The target is a DUF6922 domain-containing protein from Chloroflexota, and the sequence used here may be just one domain of it. Its site is a largely helical surface where aromatic and leucine side chains lie among charged ones. The binder is a nanobody of 121 residues. Every structure and binding outcome below comes from prediction, and none has been measured.

Target sequence: MNDENRLPKSAYRYFWEIDPAQLDVSAHPRYVIERLLEYGDFPELRWLFRRFPREQIVDTLKRSRQLSRRRAAFWALYFDVPSHSVRCLQKPFHQQRDAIWPY

Starting nanobody: QVQLVESGGGLVQPGGSLRLSCAASGISIRSFVKGWYRQAPGKQRELVARSHVFEPPNYADSVKGRFTISRDNDKSTVYLQMNSLKPEDTAVYYCNILFAYGGTSYFGGSWGQGTQVTVSS

The predicted pose of the binder on its target:
């Protein structure tokens, strides 16, 4: 019901910057998706997939700069998405001599 | 640490049926994706069926309506029921699991060794 715009209580521990009970999920979808892809367990992930369309979750995965490489790699495999399309999995492009990433 | 054992392959006539099994063993794991892939000689490995924990199963177009992926949660086993088999289904079939362990602190994937399916008169 009105819970659709609120995080499930089990997710509160993952949102330490704010009061998670007051978060409007529809106003901050990328923030919510990003955090739960990084830290969520099965209950929070099940809620995530129920609350947001697959395409929105995948778009957030691709564009995020906040996911650890491990979690980003996991979700890329889950969604069958190429690593080069996921920002957190792309090797850094260096303008210095340290490394030139072949694309 | 996680071992996958496929079974159920063999020789079958066109129109026949086989049921593949893939049993996972090792420490307690929670799977996110269980899938079946196949590779015919000289071809690239291709998806056959994939069961996602949060979403409906997905099938290759060439097997829709003929193959069904399922699982047995008690044994950490995934199955592929293959009906109305055709010669073009001849391939080595591989099981793949994407999983978590230690709660969800660690993630990994594993592939089985493959089981041969041959559909021939």

Residues are numbered sequentially along each chain, with no antibody numbering scheme. Changes are always in the binder, and each mutant is made from and compared with the best design so far, called the template.

Binder S105, in CDR3, only grazes target R70. If we swap in S105G, is the binder predicted to hold the target any differently? Not really; it holds about as before. The glycine backbone hydrogen-bonds to target R71, and binder F107 reaches target L45, but binder F32, H52 and F54 each give up an aromatic contact. The gains and losses may cancel, and the template stays.

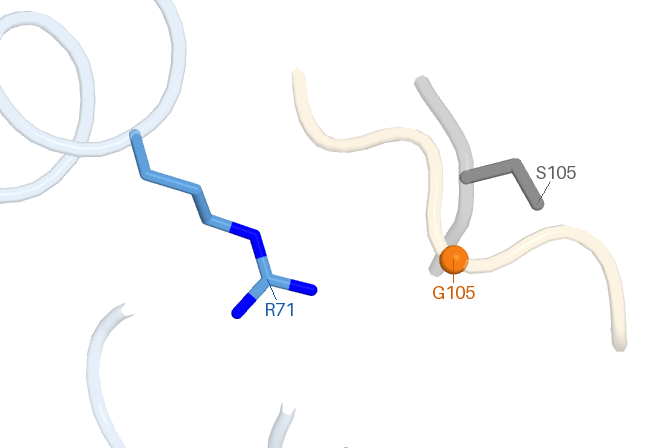
S105G beside target R71, with the old side chain gray, the new one orange and target residues blue, as in all the close-ups. These views use one predicted model apiece and draw its polar contacts as dashes; the text counts only contacts that most of the models share.

In CDR2, R50 forms a salt bridge with target D80, while E55 pairs with target R54, hydrogen-bonds to Y78 and touches F49. In CDR3, F107 rests against target R71 and F74. If we make R50Y, E55Q and F107N, do we lose predicted affinity? Yes, it falls sharply, and the model cannot place the mutant with confidence. Removing both charge pairs and an aromatic ring is a plausible cause, but the blame cannot be divided.

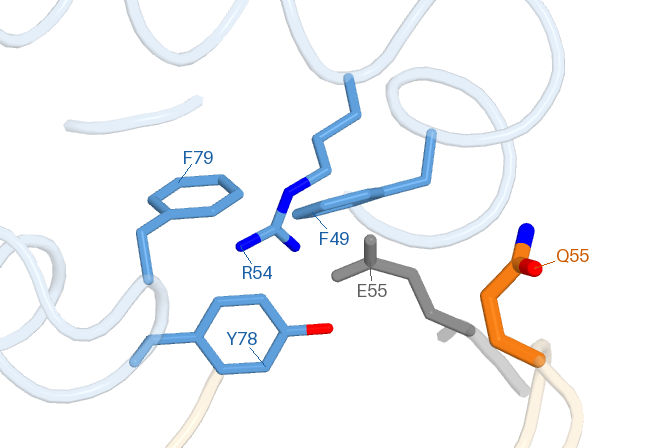
E55Q, with the mutant laid onto the earlier design's pose, near target F49, R54, Y78 and F79.

F54 of CDR2 nestles among target F42, L45, R46, F49 and Y78, and L98 of CDR3 lies against F74, L77 and Y78. With F54Y and L98F, does the modelled binder still hold on as well? No, far less well, and again no reliable pose emerges. Both changes enlarge side chains at hydrophobic contacts, so crowding or a poorly accommodated hydroxyl could be responsible.

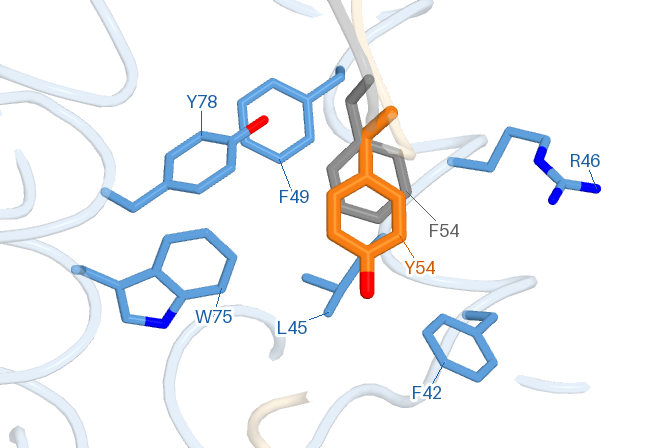
F54Y among target F42, L45, R46, F49, W75 and Y78.

G109, in CDR3, has no lasting contact with the target. Does G109E cost us any predicted binding? No, binding improves. The glutamate makes no steady contact either, although binder T104 gains a hydrogen bond to target R71. Replacing a flexible glycine may help settle the loop, but the contacts do not establish that. G109E enters the template.

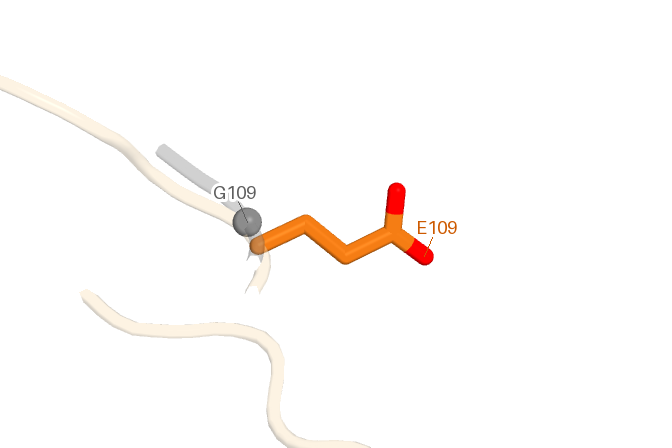
G109E, with no target residue near enough to draw.

R30 of CDR1 pairs with target D41 and leans on F42, and R50 now hydrogen-bonds to the backbone of target L77 and Y78. Do R30F and R50Y alter the predicted hold? Yes, it becomes much weaker. F30 keeps the F42 contact but cannot form a salt bridge, and Y50 finds no steady partner. Binder F32 and T104 also lose contacts. The missing polar interactions of the arginines probably matter, though neither change is tested alone.

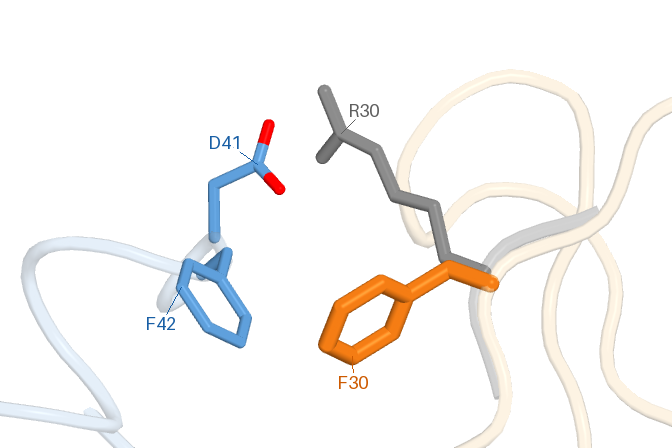
R30F beside target D41 and F42.

In this template F54 touches target F42, L45, R46 and F49, L98 touches L77, and T104 of CDR3 lies against D41 and hydrogen-bonds to R71. If we combine F54Y and L98F with T104Q, does computed affinity drop? Yes, steeply. Y54 adds target W75 and Y78, and F98 adds F74 and Y78, but Q104 only brushes its neighbors and the bonds from that position to R71 disappear. Binder R50 also loses its bond to L77. The larger rings may be displacing useful interactions: touching more residues need not mean fitting better.

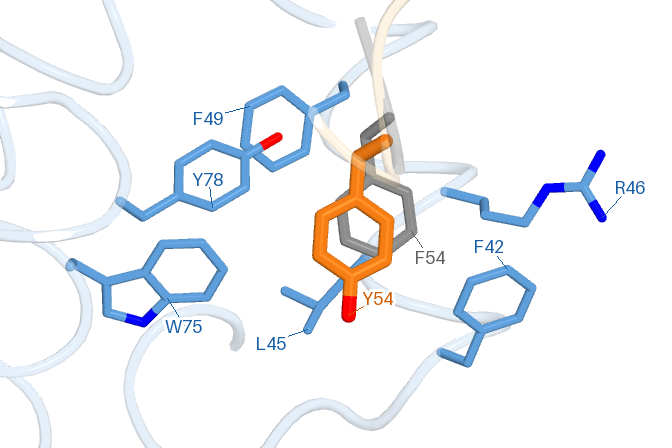
F54Y with target F42, L45, R46, F49, W75 and Y78 around it.

F32 of CDR1 spans target F42, L45, F74, W75 and Y78, while T104 meets D41 and R71. Is a mutant with F32I and T104L expected to hold on as well as the template? Yes, and even better. I32 keeps F42, F74 and Y78, and L104 trades hydrogen bonds for packing against F42, F74 and R71. Elsewhere, binder framework residue Y37 hydrogen-bonds to target D80, and binder F54 reaches W75. A smaller residue at 32 and a greasier one at 104 may share this aromatic surface more comfortably. Both are carried forward.

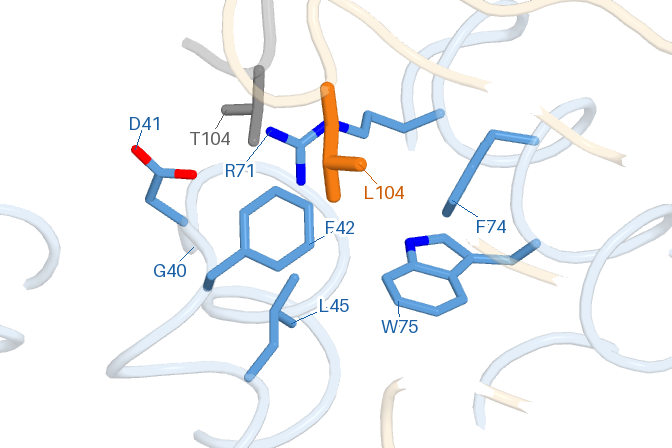
T104L amid target G40, D41, F42, L45, R71, F74 and W75.

N58 of CDR2 and A100 of CDR3 make no steady contact, and S105 still only skims target R70. Is there a predicted cost to N58I, A100V and S105D? No, there is a gain. I58 settles against target R54, V100 lightly touches F74, and D105 forms a salt bridge with R71. An acid suits that arginine-bearing edge, and isoleucine can cover the hydrocarbon part of an arginine, so either could help. All three join the template, with their separate contributions unknown.

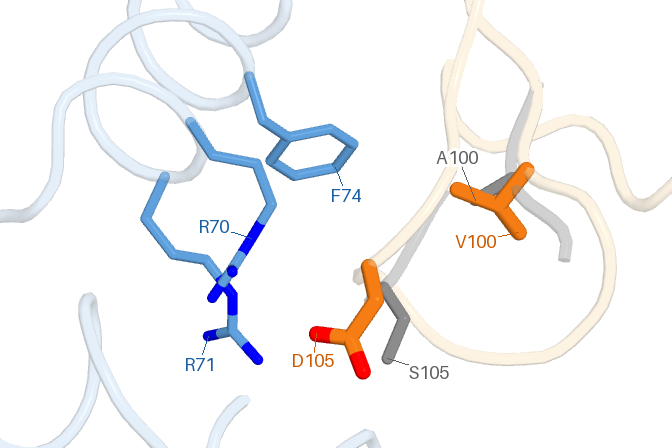
S105D and A100V near target R70, R71 and F74.

H52 of CDR2 rests on target Y78. If we swap in H52F, does the modelled hold change? Not really. F52 keeps the Y78 contact, suggesting that either ring can serve. Binder R50 comes close to the like charge of target R54, and binder I58 loses touch with that arginine, with little net effect. The template keeps histidine.

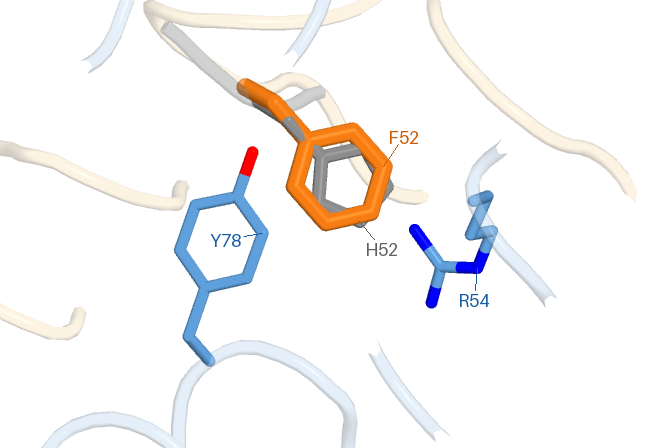
H52F beside target R54 and Y78.

R50 bonds to the backbone of target L77 and Y78 and touches D80. L98 meets F74, L77 and Y78, and L104 covers F42, L45, R71 and F74. Do R50Q, L98Y and L104V lower predicted affinity? Yes, greatly. Q50 has no steady partner, Y98 retains only L77, and V104 loses L45 and F74. The bond from binder Y37 to target D80 also goes, and new contacts elsewhere do not compensate. Glutamine and valine may be too short here, and tyrosine too bulky.

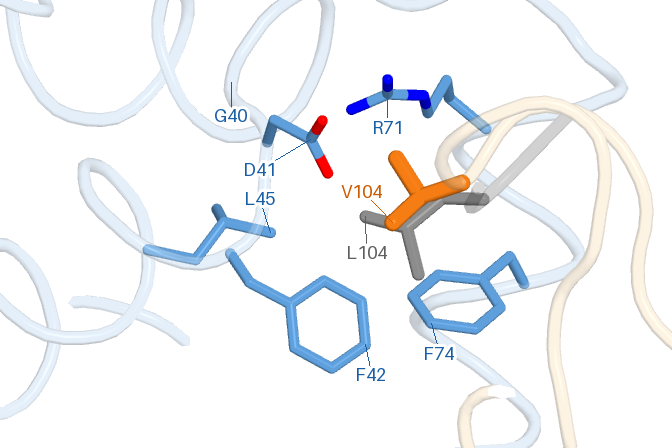
L104V near target G40, D41, F42, L45, R71 and F74.

F54 sits in a pocket of target F42, L45, R46, F49, W75 and Y78. E55 pairs with target R54 and hydrogen-bonds to Y78, and D105 pairs with R71. With F54M, E55M and D105W, is the predicted hold as good as before? No, it is far poorer. M54 keeps most of the pocket and gains a backbone hydrogen bond to Y78. M55 lies against F49, R54, Y78 and F79, while W105 just grazes R70. Both salt bridges are gone, and hydrophobic contact seems a poor substitute, though losing the ring at 54 may also count.

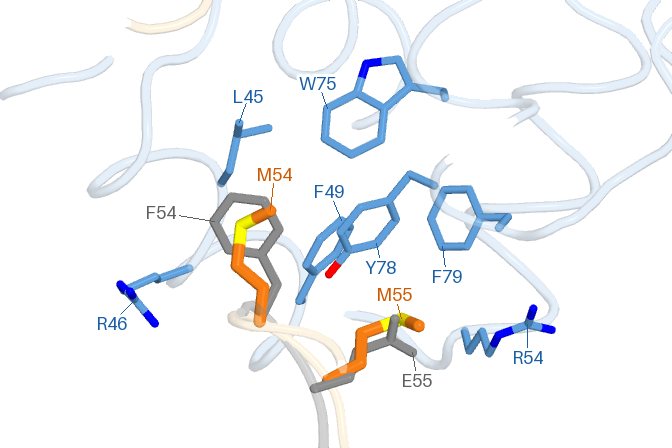
F54M and E55M among target L45, R46, F49, R54, W75, Y78 and F79.

Starting again from F54 in its pocket and D105 paired with target R71, do F54I and D105E cost any computed binding? Yes, a great deal. Yet I54 touches the same residues as phenylalanine, and E105 keeps the salt bridge while adding R70. Binder R50 and F107 each lose a contact, but the contacts explain little of so large a drop. A branched side chain may fill the pocket less well than a flat ring, or the longer acid may shift CDR3.

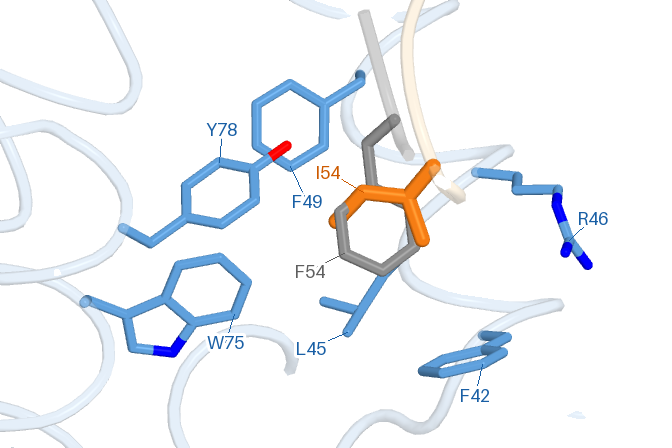
F54I surrounded by target F42, L45, R46, F49, W75 and Y78.

I32 touches target F42, F74 and Y78, H52 touches Y78, and F99 of CDR3 has no steady partner. If we swap in I32L, H52Y and F99Y, is the hold expected to differ? Yes, it weakens. L32 loses Y78, while Y52 keeps it and Y99 remains out of steady contact. Leucine's different branching may fit less well, but effects of the added hydroxyls cannot be excluded.

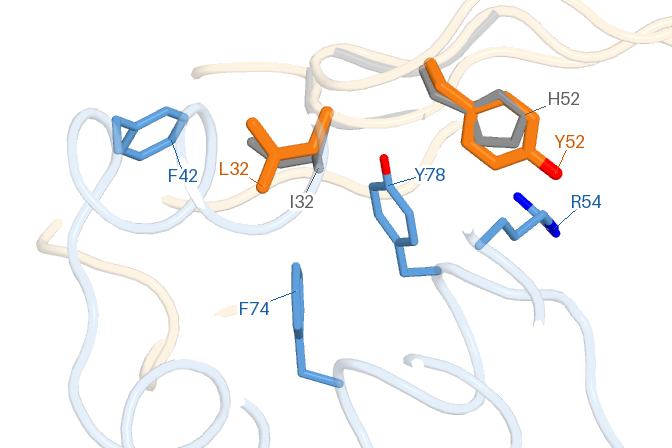
I32L and H52Y near target F42, R54, F74 and Y78.

R30 now simply leans on target F42, and H52 on Y78. If we make R30I and H52V, do we lose modelled affinity? Yes, it falls. I30 hardly reaches F42. V52 still meets Y78, but binder E55 and I58 lose their packing against target R54. The shorter side chains may leave these parts of the interface less well supported.

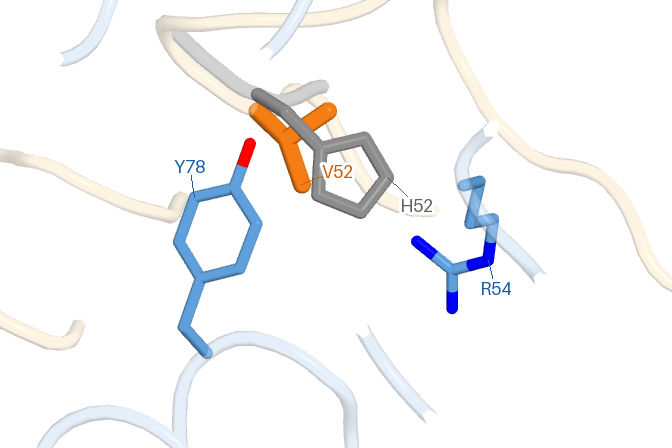
H52V beside target R54 and Y78.

F54 occupies its pocket, L98 lies against target F74, L77 and Y78, and G102 of CDR3 just brushes F42. With F54N, L98Y and G102V, is the binder predicted to hold on as well? No, much less well, and its placement is too uncertain to read contacts from. A small polar residue in a hydrophobic pocket is a likely liability, though the added bulk at 98 and 102 could also contribute.

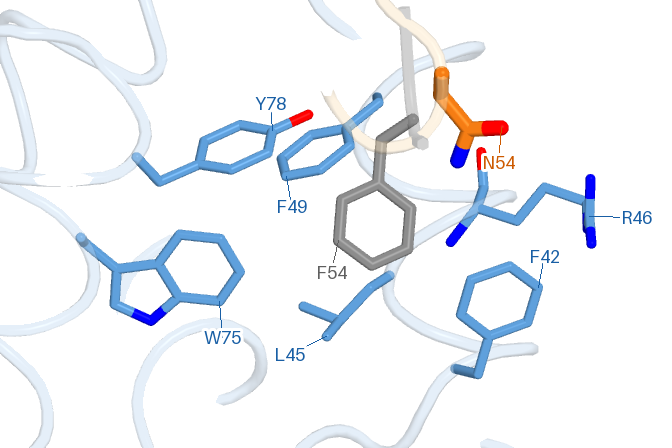
F54N with target F42, L45, R46, F49, W75 and Y78.

S31, in CDR1, makes no steady contact. Does S31P cost anything in predicted binding? No, binding holds at about the same level. Proline also stays clear of the target, and the loop appears to tolerate its rigidity. The template keeps serine.

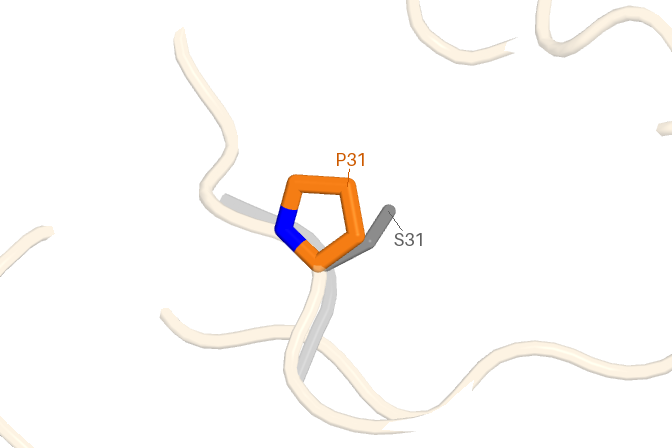
S31P, with no target residue close enough to show.

The best design is therefore the template carrying F32I, N58I, A100V, T104L, S105D and G109E. It is predicted to bind far better than the starting nanobody, with a confidently modelled interface.

Final nanobody: QVQLVESGGGLVQPGGSLRLSCAASGISIRSIVKGWYRQAPGKQRELVARSHVFEPPIYADSVKGRFTISRDNDKSTVYLQMNSLKPEDTAVYYCNILFVYGGLDYFGESWGQGTQVTVSS

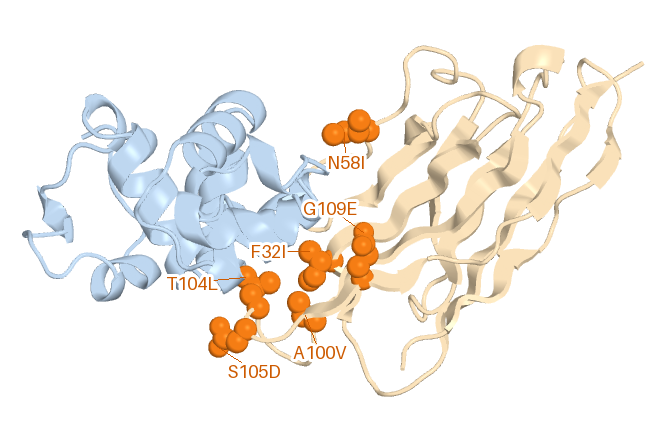
The whole final complex, with the target pale blue, the binder pale orange and side chains that differ from the start as orange spheres.

For this target, the predictions favor a closely fitted hydrophobic center. Binder F54 occupies the pocket of target F42, L45, R46, F49, W75 and Y78. The aliphatic I32, L98 and L104 together cover target F42, F74, L77 and Y78, and binder F107 adds a ring against F74 and L77. Position 52 accepts histidine or phenylalanine against target Y78.

Around that center, the predictions favor matched polar partners: acids at binder 55 and 105 for target R54 and R71, arginine at 50 for the backbone of L77 and Y78, and tyrosine at 37 for D80. The favored design also keeps R30 against target F42, has I58 against target R54, and carries glutamate at 109, which ends up touching target L77.

The changes to avoid are replacing F54 or R50, putting an aromatic ring at 98, and trading the acids at 55 and 105 for neutral residues. Every mutant that does any of these is predicted to bind far worse, although each carries several changes, so the evidence against any single one is indirect.